Nanobody variants against ribosomal silencing factor RsfS

Target, ribosomal silencing factor RsfS: MQGQALQDFVIDKVDDLKAQDIVALNVQGKSSITDYMVICTGTSTRHVASIADHVVQSSRAAGLIPLGVEGESAADWVVVDLGDVMVHVMQEESRQLYELEKLWG

Starting nanobody, numbered sequentially along the chain: QVQLVESGGALVQPGGSLRLSCAASGFSVRYSIVRWYRQAPGKEREWVAYIAGSGGRTSYEDSVKGRFTISRDDARNTVYLQMNSLKPEDTAVYYCAKVDLVYDETLVPSWGQGTQVTVSS

Computed backbone of the complex, before any changes:
């Protein structure tokens, strides 16, 4: 499972746990790191951790081992690297900072 | 293949209202950043409003705040721009775009063909 199909899978998994403000982006052609991003917001550090863990465990169950998970212990901003898809799960404060610097900055 | 098709542009009188539609295919508007832009003759294309992500977060350029409302219908995969209290300075070709982000901070729009809005007496 790769590319846009993996992105769609991730959208479904973060939505399973009621992640807020889900945004899917295509970053092909500009980055050698990944092709797609999924960005979403959790309402608490526990919620952020749960969303990220659901993505990780669902990915493993589907036969895709994550390449990396960062920020898991503090859980204010967790990044899950699935290769073709980079998943960002953030609390609202981290989400606002990210959007100011990346989308409007 | 990302496609956006704008419609609803017309000639209207000052003070009038108009609703533009942006029918999207090849992506889900629910999970995307969709912006309306406009371009008046001889001017650069400028941002008007956006709606983003499953939370439906919206924002507006100052000159249209309180007059324009962006919305969407996820089931029809369509984004709308409701324009009220139209003024002659709103005359422009209106475009919708799917906006993607690149790591060098450049926004990359995928454009529709545009729809003409003319506000004149």
């Amino acid at each position: 499972m790769q590319g846009q199909a993996l992105q769609d899978f991730v959208i479904d998994k973060v939505d399973d746990l009621k992640a807020q403000d889900i945004v899917a982006l295509n970053v092909q052609g500009k980055s050698s790191i990944t092709d797609y991003m999924v960005i979403c917001t959790g309402t608490s550090t526990r919620h952020v951790a749960s969303i990220a863990d659901h993505v990780v465990q669902s990915s493993r169950a589907a036969g895709l081992i994550p390449l990396g998970v960062e920020g898991e212990s503090a859980a204010d901003w967790v990044v899950v690297d699935l290769g073709d898809v980079m998943v960002h799960v953030m609390q609202e404060e981290s989400r606002q900072l990210y959007e100011l610097e990346k989308l409007w900055g | 293949q990302v496609q956006l098709v704008e419609s609803g542009g017309a000639l209207v009188q000052p003070g009038g209202s108009l609703r533009l539609s942006c029918a999207a295919s090849g992506f889900s508007v629910r999970y995307s950043i969709v912006r309306w832009y406009r371009q008046a003759p001889g001017k650069e294309r400028e941002w008007v409003a956006y709606i983003a992500g499953s939370g439906g977060r919206t924002s507006y350029e100052d000159s249209v705040k309180g007059r324009f409302t962006i919305s969407r219908d996820d089931a029809r995969n369509t984004v709308y721009l409701q324009m009220n209290s139209l003024k002659p300075e709103d005359t422009a070709v209106y475009y919708c775009a799917k906006v993607d982000l690149v790591y060098d901070e450049t926004l990359v729009p995928s454009w529709g063909q545009g729809t003409q809005v003319t506000v004149s007496s």

All structures and effects on binding were computed from a model's assessment of the interface, and none was measured.

1. The first mutant of the starting nanobody, the initial template, had phenylalanine in place of Tyr31 and alanine in place of Ile33, both in CDR1. Tyr31 had rested against target Ile11 and Ile22 and shared a backbone hydrogen bond with Ala24, while Ile33 had touched target Val23 and Leu103. The pair was predicted to hurt binding badly. The binder could not be placed reliably, and the loss could not be assigned to either change.

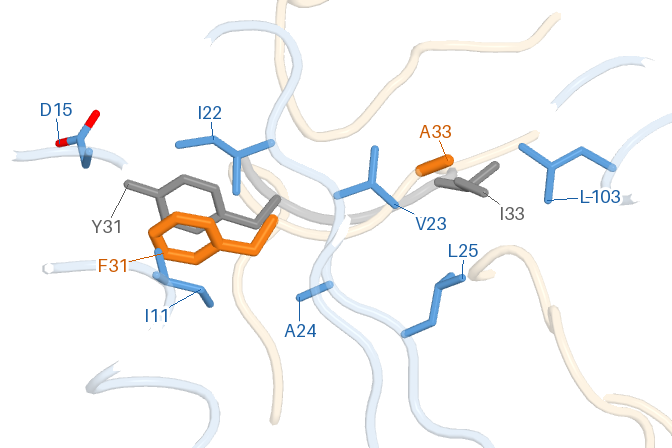
Phenylalanine and alanine (orange) in place of Tyr31 and Ile33 (gray), overlaid on the template's pose near target Ile11, Ile22, Val23 and Leu103 (blue). Dashes in these pictures mark polar contacts in a single prediction; a bond that most other predictions lack is treated as absent in the text.

2. Alanine in place of Ile33 alone shortened the side chain that had met target Val23 and Leu103. After this change, the binder likely bound far more loosely than the template. No dependable pose emerged, but alanine was probably too small to cover this hydrophobic patch.

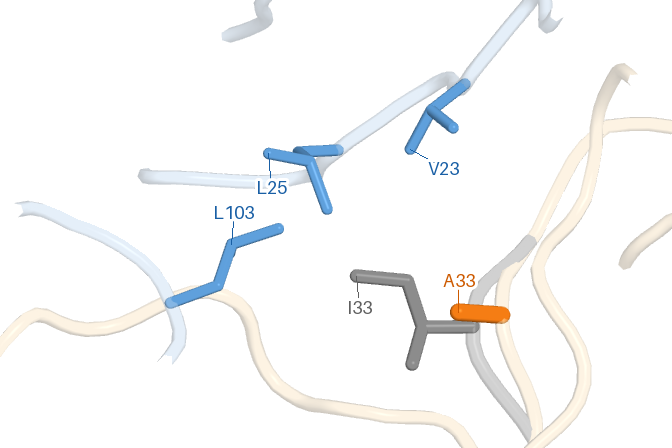
Alanine in place of Ile33, overlaid on the template's pose near target Val23, Leu25 and Leu103.

3. Methionine in place of Tyr31 came with lysine in place of Gly53 in CDR2. The tyrosine had lain against target Ile11 and Ile22, and the glycine had grazed target Ile22 and Val23. Predicted binding moved sharply downward. The new contacts were uncertain; losing the aromatic ring, crowding in a long charged side chain, or both could have been responsible.

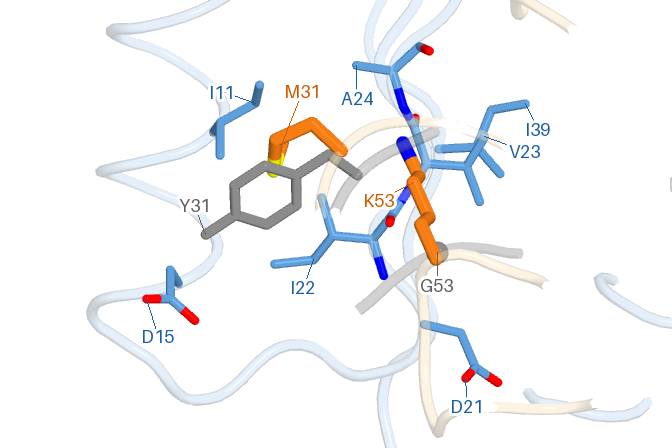
Methionine and lysine in place of Tyr31 and Gly53, overlaid on the template's pose near target Ile11, Ile22 and Val23.

4. This mutant had arginine in place of Gly55 in CDR2 and glycine in place of Asp100 in CDR3. Gly55 had brushed target Asp21, while Asp100 had leaned on target Asn26 and hydrogen-bonded to its backbone. The modelled hold on the target was much looser. No clear pose resulted, possibly because of the missing aspartate or the added bulk of arginine.

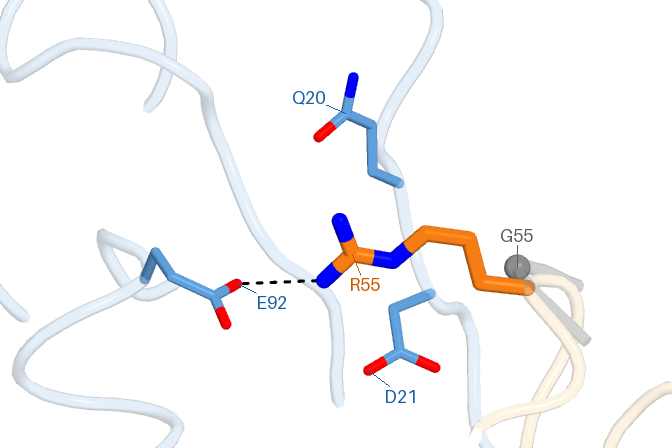
Arginine in place of Gly55, with target Gln20, Asp21 and Glu92.

5. Serine in place of Gly53 added a small side chain where the binder had only skimmed target Ile22 and Val23. The mutant showed a loss in predicted affinity relative to the template. Its placement was uncertain, but the position may have needed glycine's small size or backbone freedom.

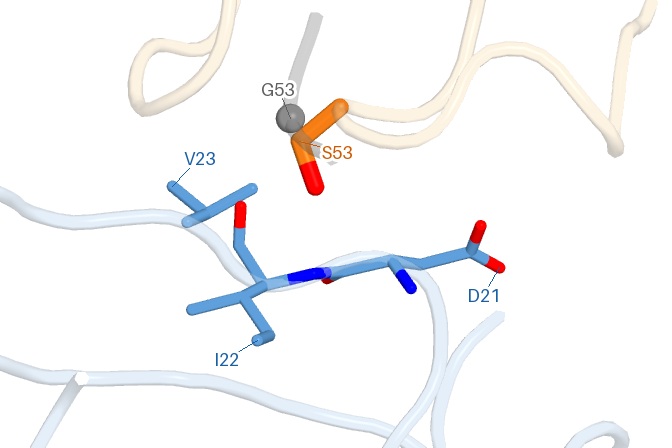
Serine in place of Gly53, with target Asp21, Ile22 and Val23.

6. Aspartate in place of Ser54 in CDR2 was paired with phenylalanine in place of Glu105 in CDR3. Ser54 had hydrogen-bonded to the backbone of target Asp21 and Ile22 and nestled against the latter; Glu105 had made no lasting contact. Together the changes made computed binding much weaker. No trustworthy pose was found. Aspartate cannot donate hydrogen bonds as serine's hydroxyl does, which may have mattered, though neither change was tested alone.

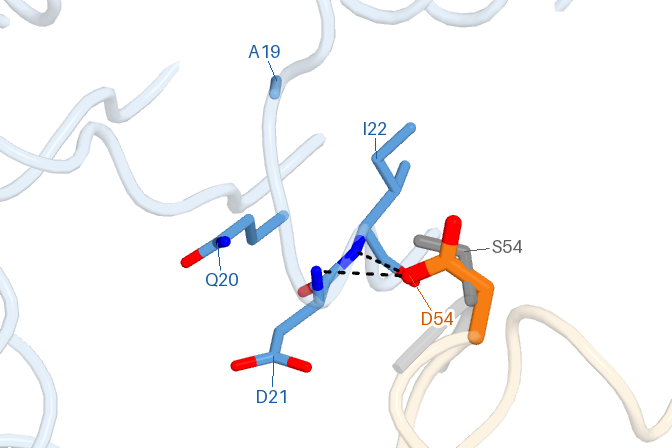
Aspartate in place of Ser54, with target Gln20, Asp21 and Ile22.

7. Binding was evaluated for histidine in place of Ile33, the binder's contact with target Val23 and Leu103, and the change was predicted to hurt severely. The new contacts could not be established. Since alanine had also fared poorly, this patch seemed to need a side chain both sizeable and nonpolar.

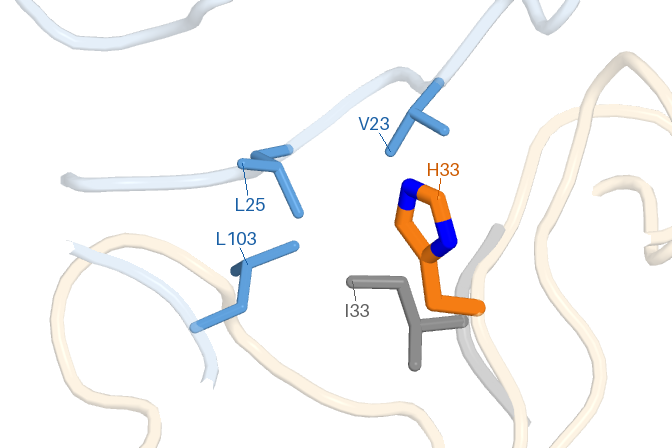
Histidine in place of Ile33, overlaid on the template's pose near target Val23, Leu25 and Leu103.

8. Methionine in place of Tyr103 removed a CDR3 ring that had rested on target Met37. Afterwards the binder likely bound about as before, and the template was kept. The new methionine found no steady partner, suggesting that the ring's contact had contributed little.

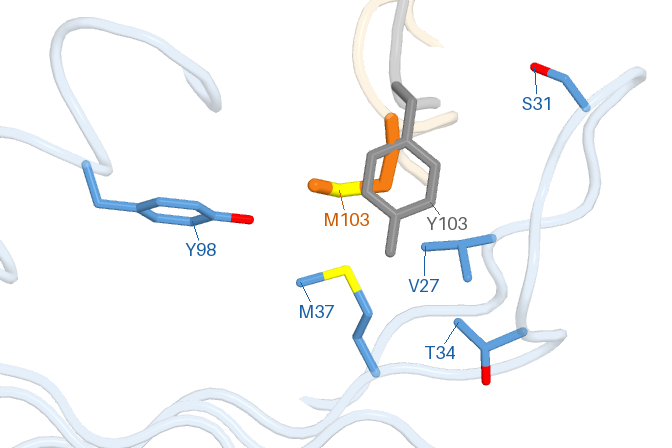
Methionine in place of Tyr103, with target Val27, Met37 and Tyr98.

9. Valine in place of Ser54 removed the hydroxyl that had bonded to the backbone of target Asp21 and Ile22. The direction of predicted binding was steeply downward. The model gave no reliable arrangement, plausibly because valine's branched, nonpolar side chain could not replace those hydrogen bonds.

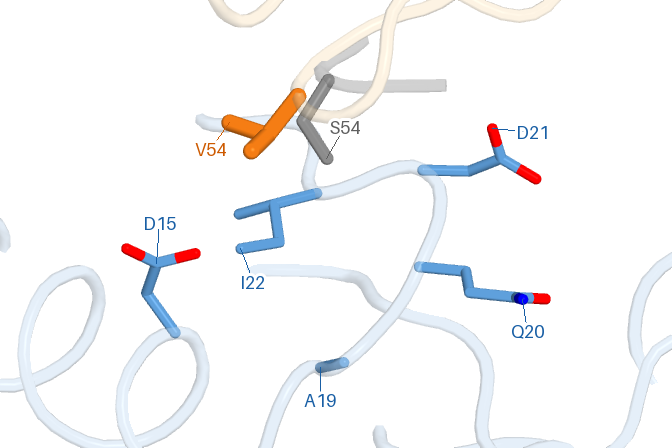
Valine in place of Ser54, with target Asp15, Asp21 and Ile22.

10. Valine in place of Ser54 was combined with valine in place of Leu107 in CDR3. The serine had bonded to target Asp21 and Ile22, and the leucine had touched target Leu103. The computed hold was far looser than the template's. The pose was again unresolved, and the change at position 54 was probably enough to explain the loss.

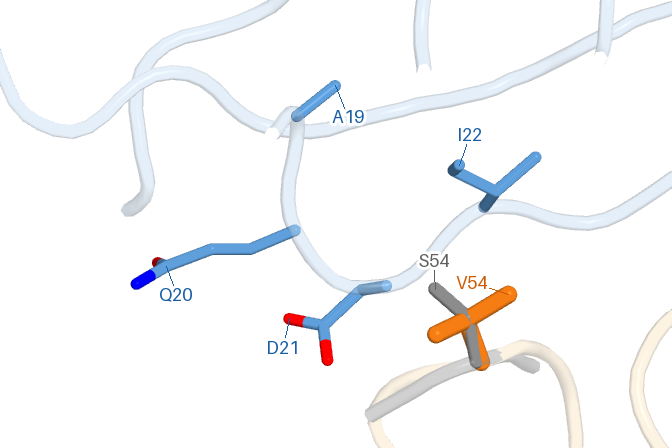
Valine in place of Ser54, with target Ala19, Gln20, Asp21 and Ile22.

11. Glycine in place of Asp100, now alone, removed the side chain that had engaged target Asn26 and its backbone. A large loss in affinity relative to the template was predicted. No settled pose remained. The lost hydrogen bond or a floppier CDR3 could explain this, and the same change could have accounted for mutant 4.

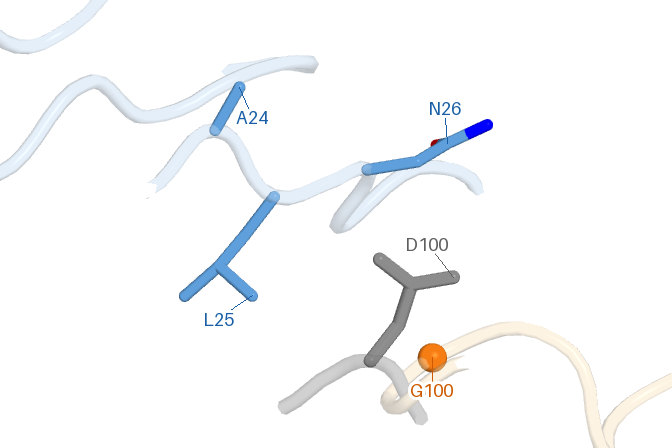
Glycine in place of Asp100, overlaid on the template's pose near target Ala24, Leu25 and Asn26.

12. Valine in place of Thr106 altered a CDR3 residue with no persistent target contact. It made predicted binding stronger, and this mutant became the template. Val106 only brushed target Lys102, but the backbone of binder Tyr103 gained a hydrogen bond to that lysine, and binder Val102 met target Val27. Binder Tyr50 shifted its packing from target Trp104 to Leu103, which binder Leu107 no longer touched. The benefit therefore seemed indirect, perhaps from the loop settling differently.

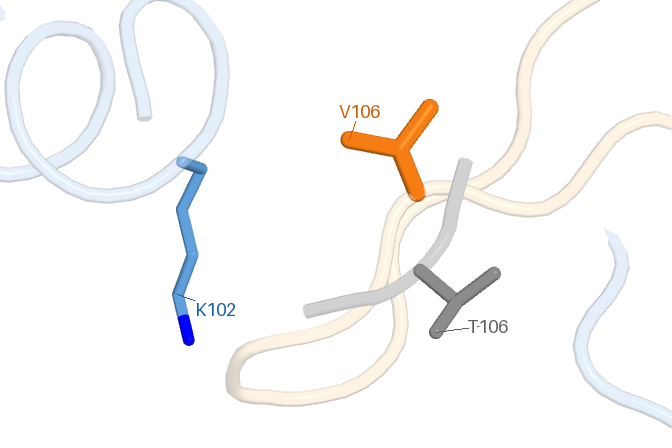
Valine in place of Thr106, with target Lys102.

13. Glutamate in place of Pro109 was evaluated at another CDR3 position that had lacked a steady partner. It helped modelled binding and joined Val106 in the template. Glu109 lay against target Asn26 and hydrogen-bonded to it, so the gain probably came from a longer polar side chain reaching a partner that proline could not.

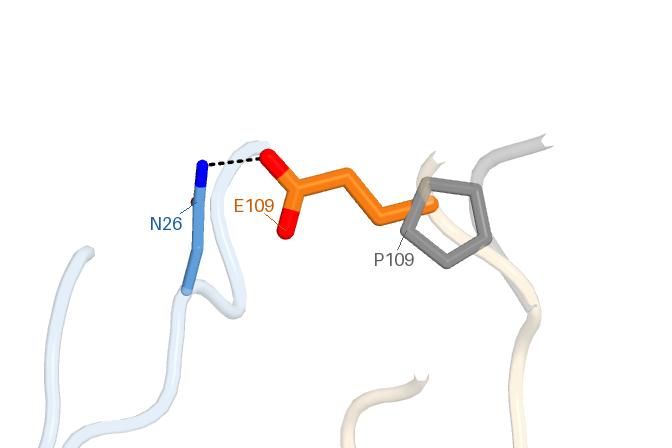
Glutamate in place of Pro109, with target Asn26.

14. Aspartate in place of Val106 put a negative charge where the binder had lightly touched target Lys102. The mutant likely bound much as the template did and was not carried forward. Asp106 formed no lasting contact, and binder Glu109 lost its hold on target Asn26. The contacts did not explain why this cost so little.

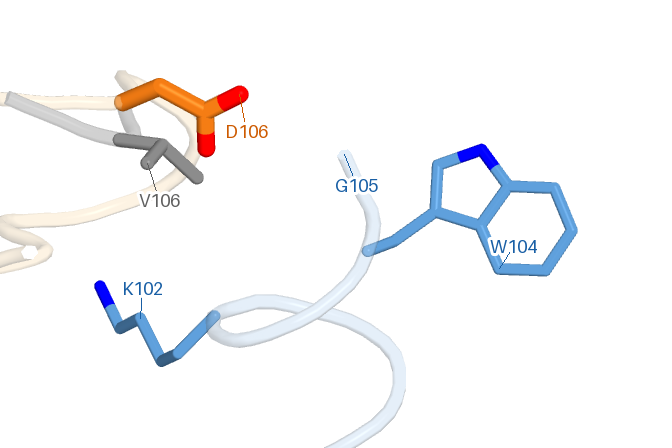
Aspartate in place of Val106, with target Lys102, Trp104 and Gly105.

15. Leucine in place of Ser54 put a larger, hydrophobic residue where serine had bonded to the backbone of target Asp21 and Ile22. Expected binding fell far below the template's. No convincing pose emerged. As with valine and aspartate, the likely problem was losing a small hydrogen-bond donor close to the target's backbone.

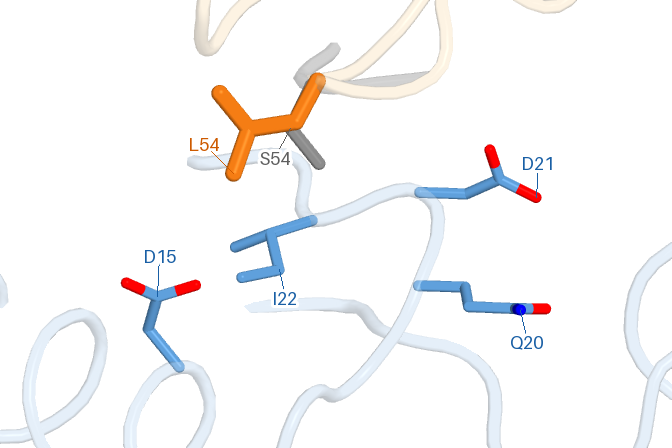
Leucine in place of Ser54, with target Gln20, Asp21 and Ile22.

16. Glycine in place of Tyr103 came with phenylalanine in place of Leu107. In the template, the backbone of Tyr103 had bonded to target Lys102, and Leu107 had rested on target Lys30. The predicted hold was much tighter, and both changes were kept. Gly103 preserved the backbone bond, which needs no side chain, and Phe107 still lay against Lys30. The ring may have covered the lysine's nonpolar stem better, or glycine may have relaxed the loop, but neither change was isolated.

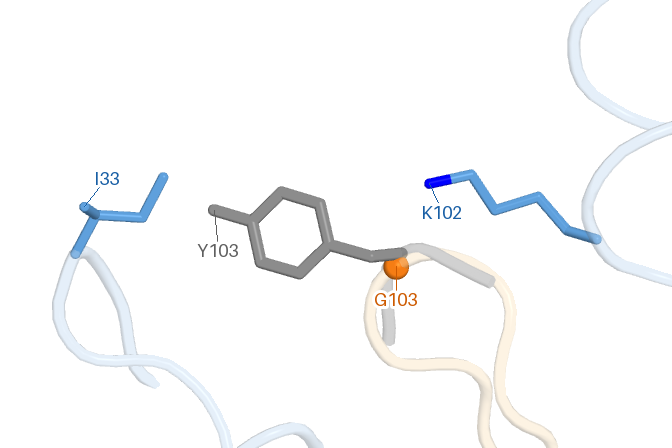
Glycine in place of Tyr103, with the target's Ile33 and Lys102.

Mutant 16 was the best design overall and was predicted to bind far better than the starting nanobody. It carried glycine in place of Tyr103, valine in place of Thr106, phenylalanine in place of Leu107 and glutamate in place of Pro109, and its interface was modelled with confidence.

Final sequence: QVQLVESGGALVQPGGSLRLSCAASGFSVRYSIVRWYRQAPGKEREWVAYIAGSGGRTSYEDSVKGRFTISRDDARNTVYLQMNSLKPEDTAVYYCAKVDLVGDEVFVESWGQGTQVTVSS

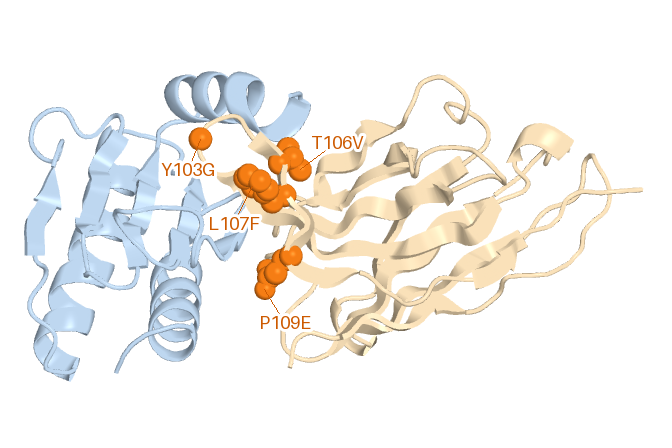
The final complex, with the target pale blue, the binder pale orange and side chains that differ from the start as orange spheres.

The predictions favored a binder that followed the target from Asp21 to Asn26, bonding to its backbone and covering its hydrophobic side chains. This called for a small hydroxyl donor at binder position 54, aspartate at 100 and a sizeable nonpolar residue at 33, with glycine preferred to serine at 53. Binder Tyr31 covered target Ile11 and Ile22, though it was never changed alone. Among untested binder residues, Tyr50 met target Trp104, Arg57 formed salt bridges with target Asp21 and Glu99, Leu101 touched target Lys102 and Leu103, and Val102 touched target Val27 and Lys30.

The predicted gains all lay in CDR3: valine at 106, glutamate at 109 facing target Asn26, and glycine at 103 together with phenylalanine at 107. The changes to avoid were a small or polar residue at 33, a bulkier side chain without the hydroxyl at 54, and removal of the side chain at 100.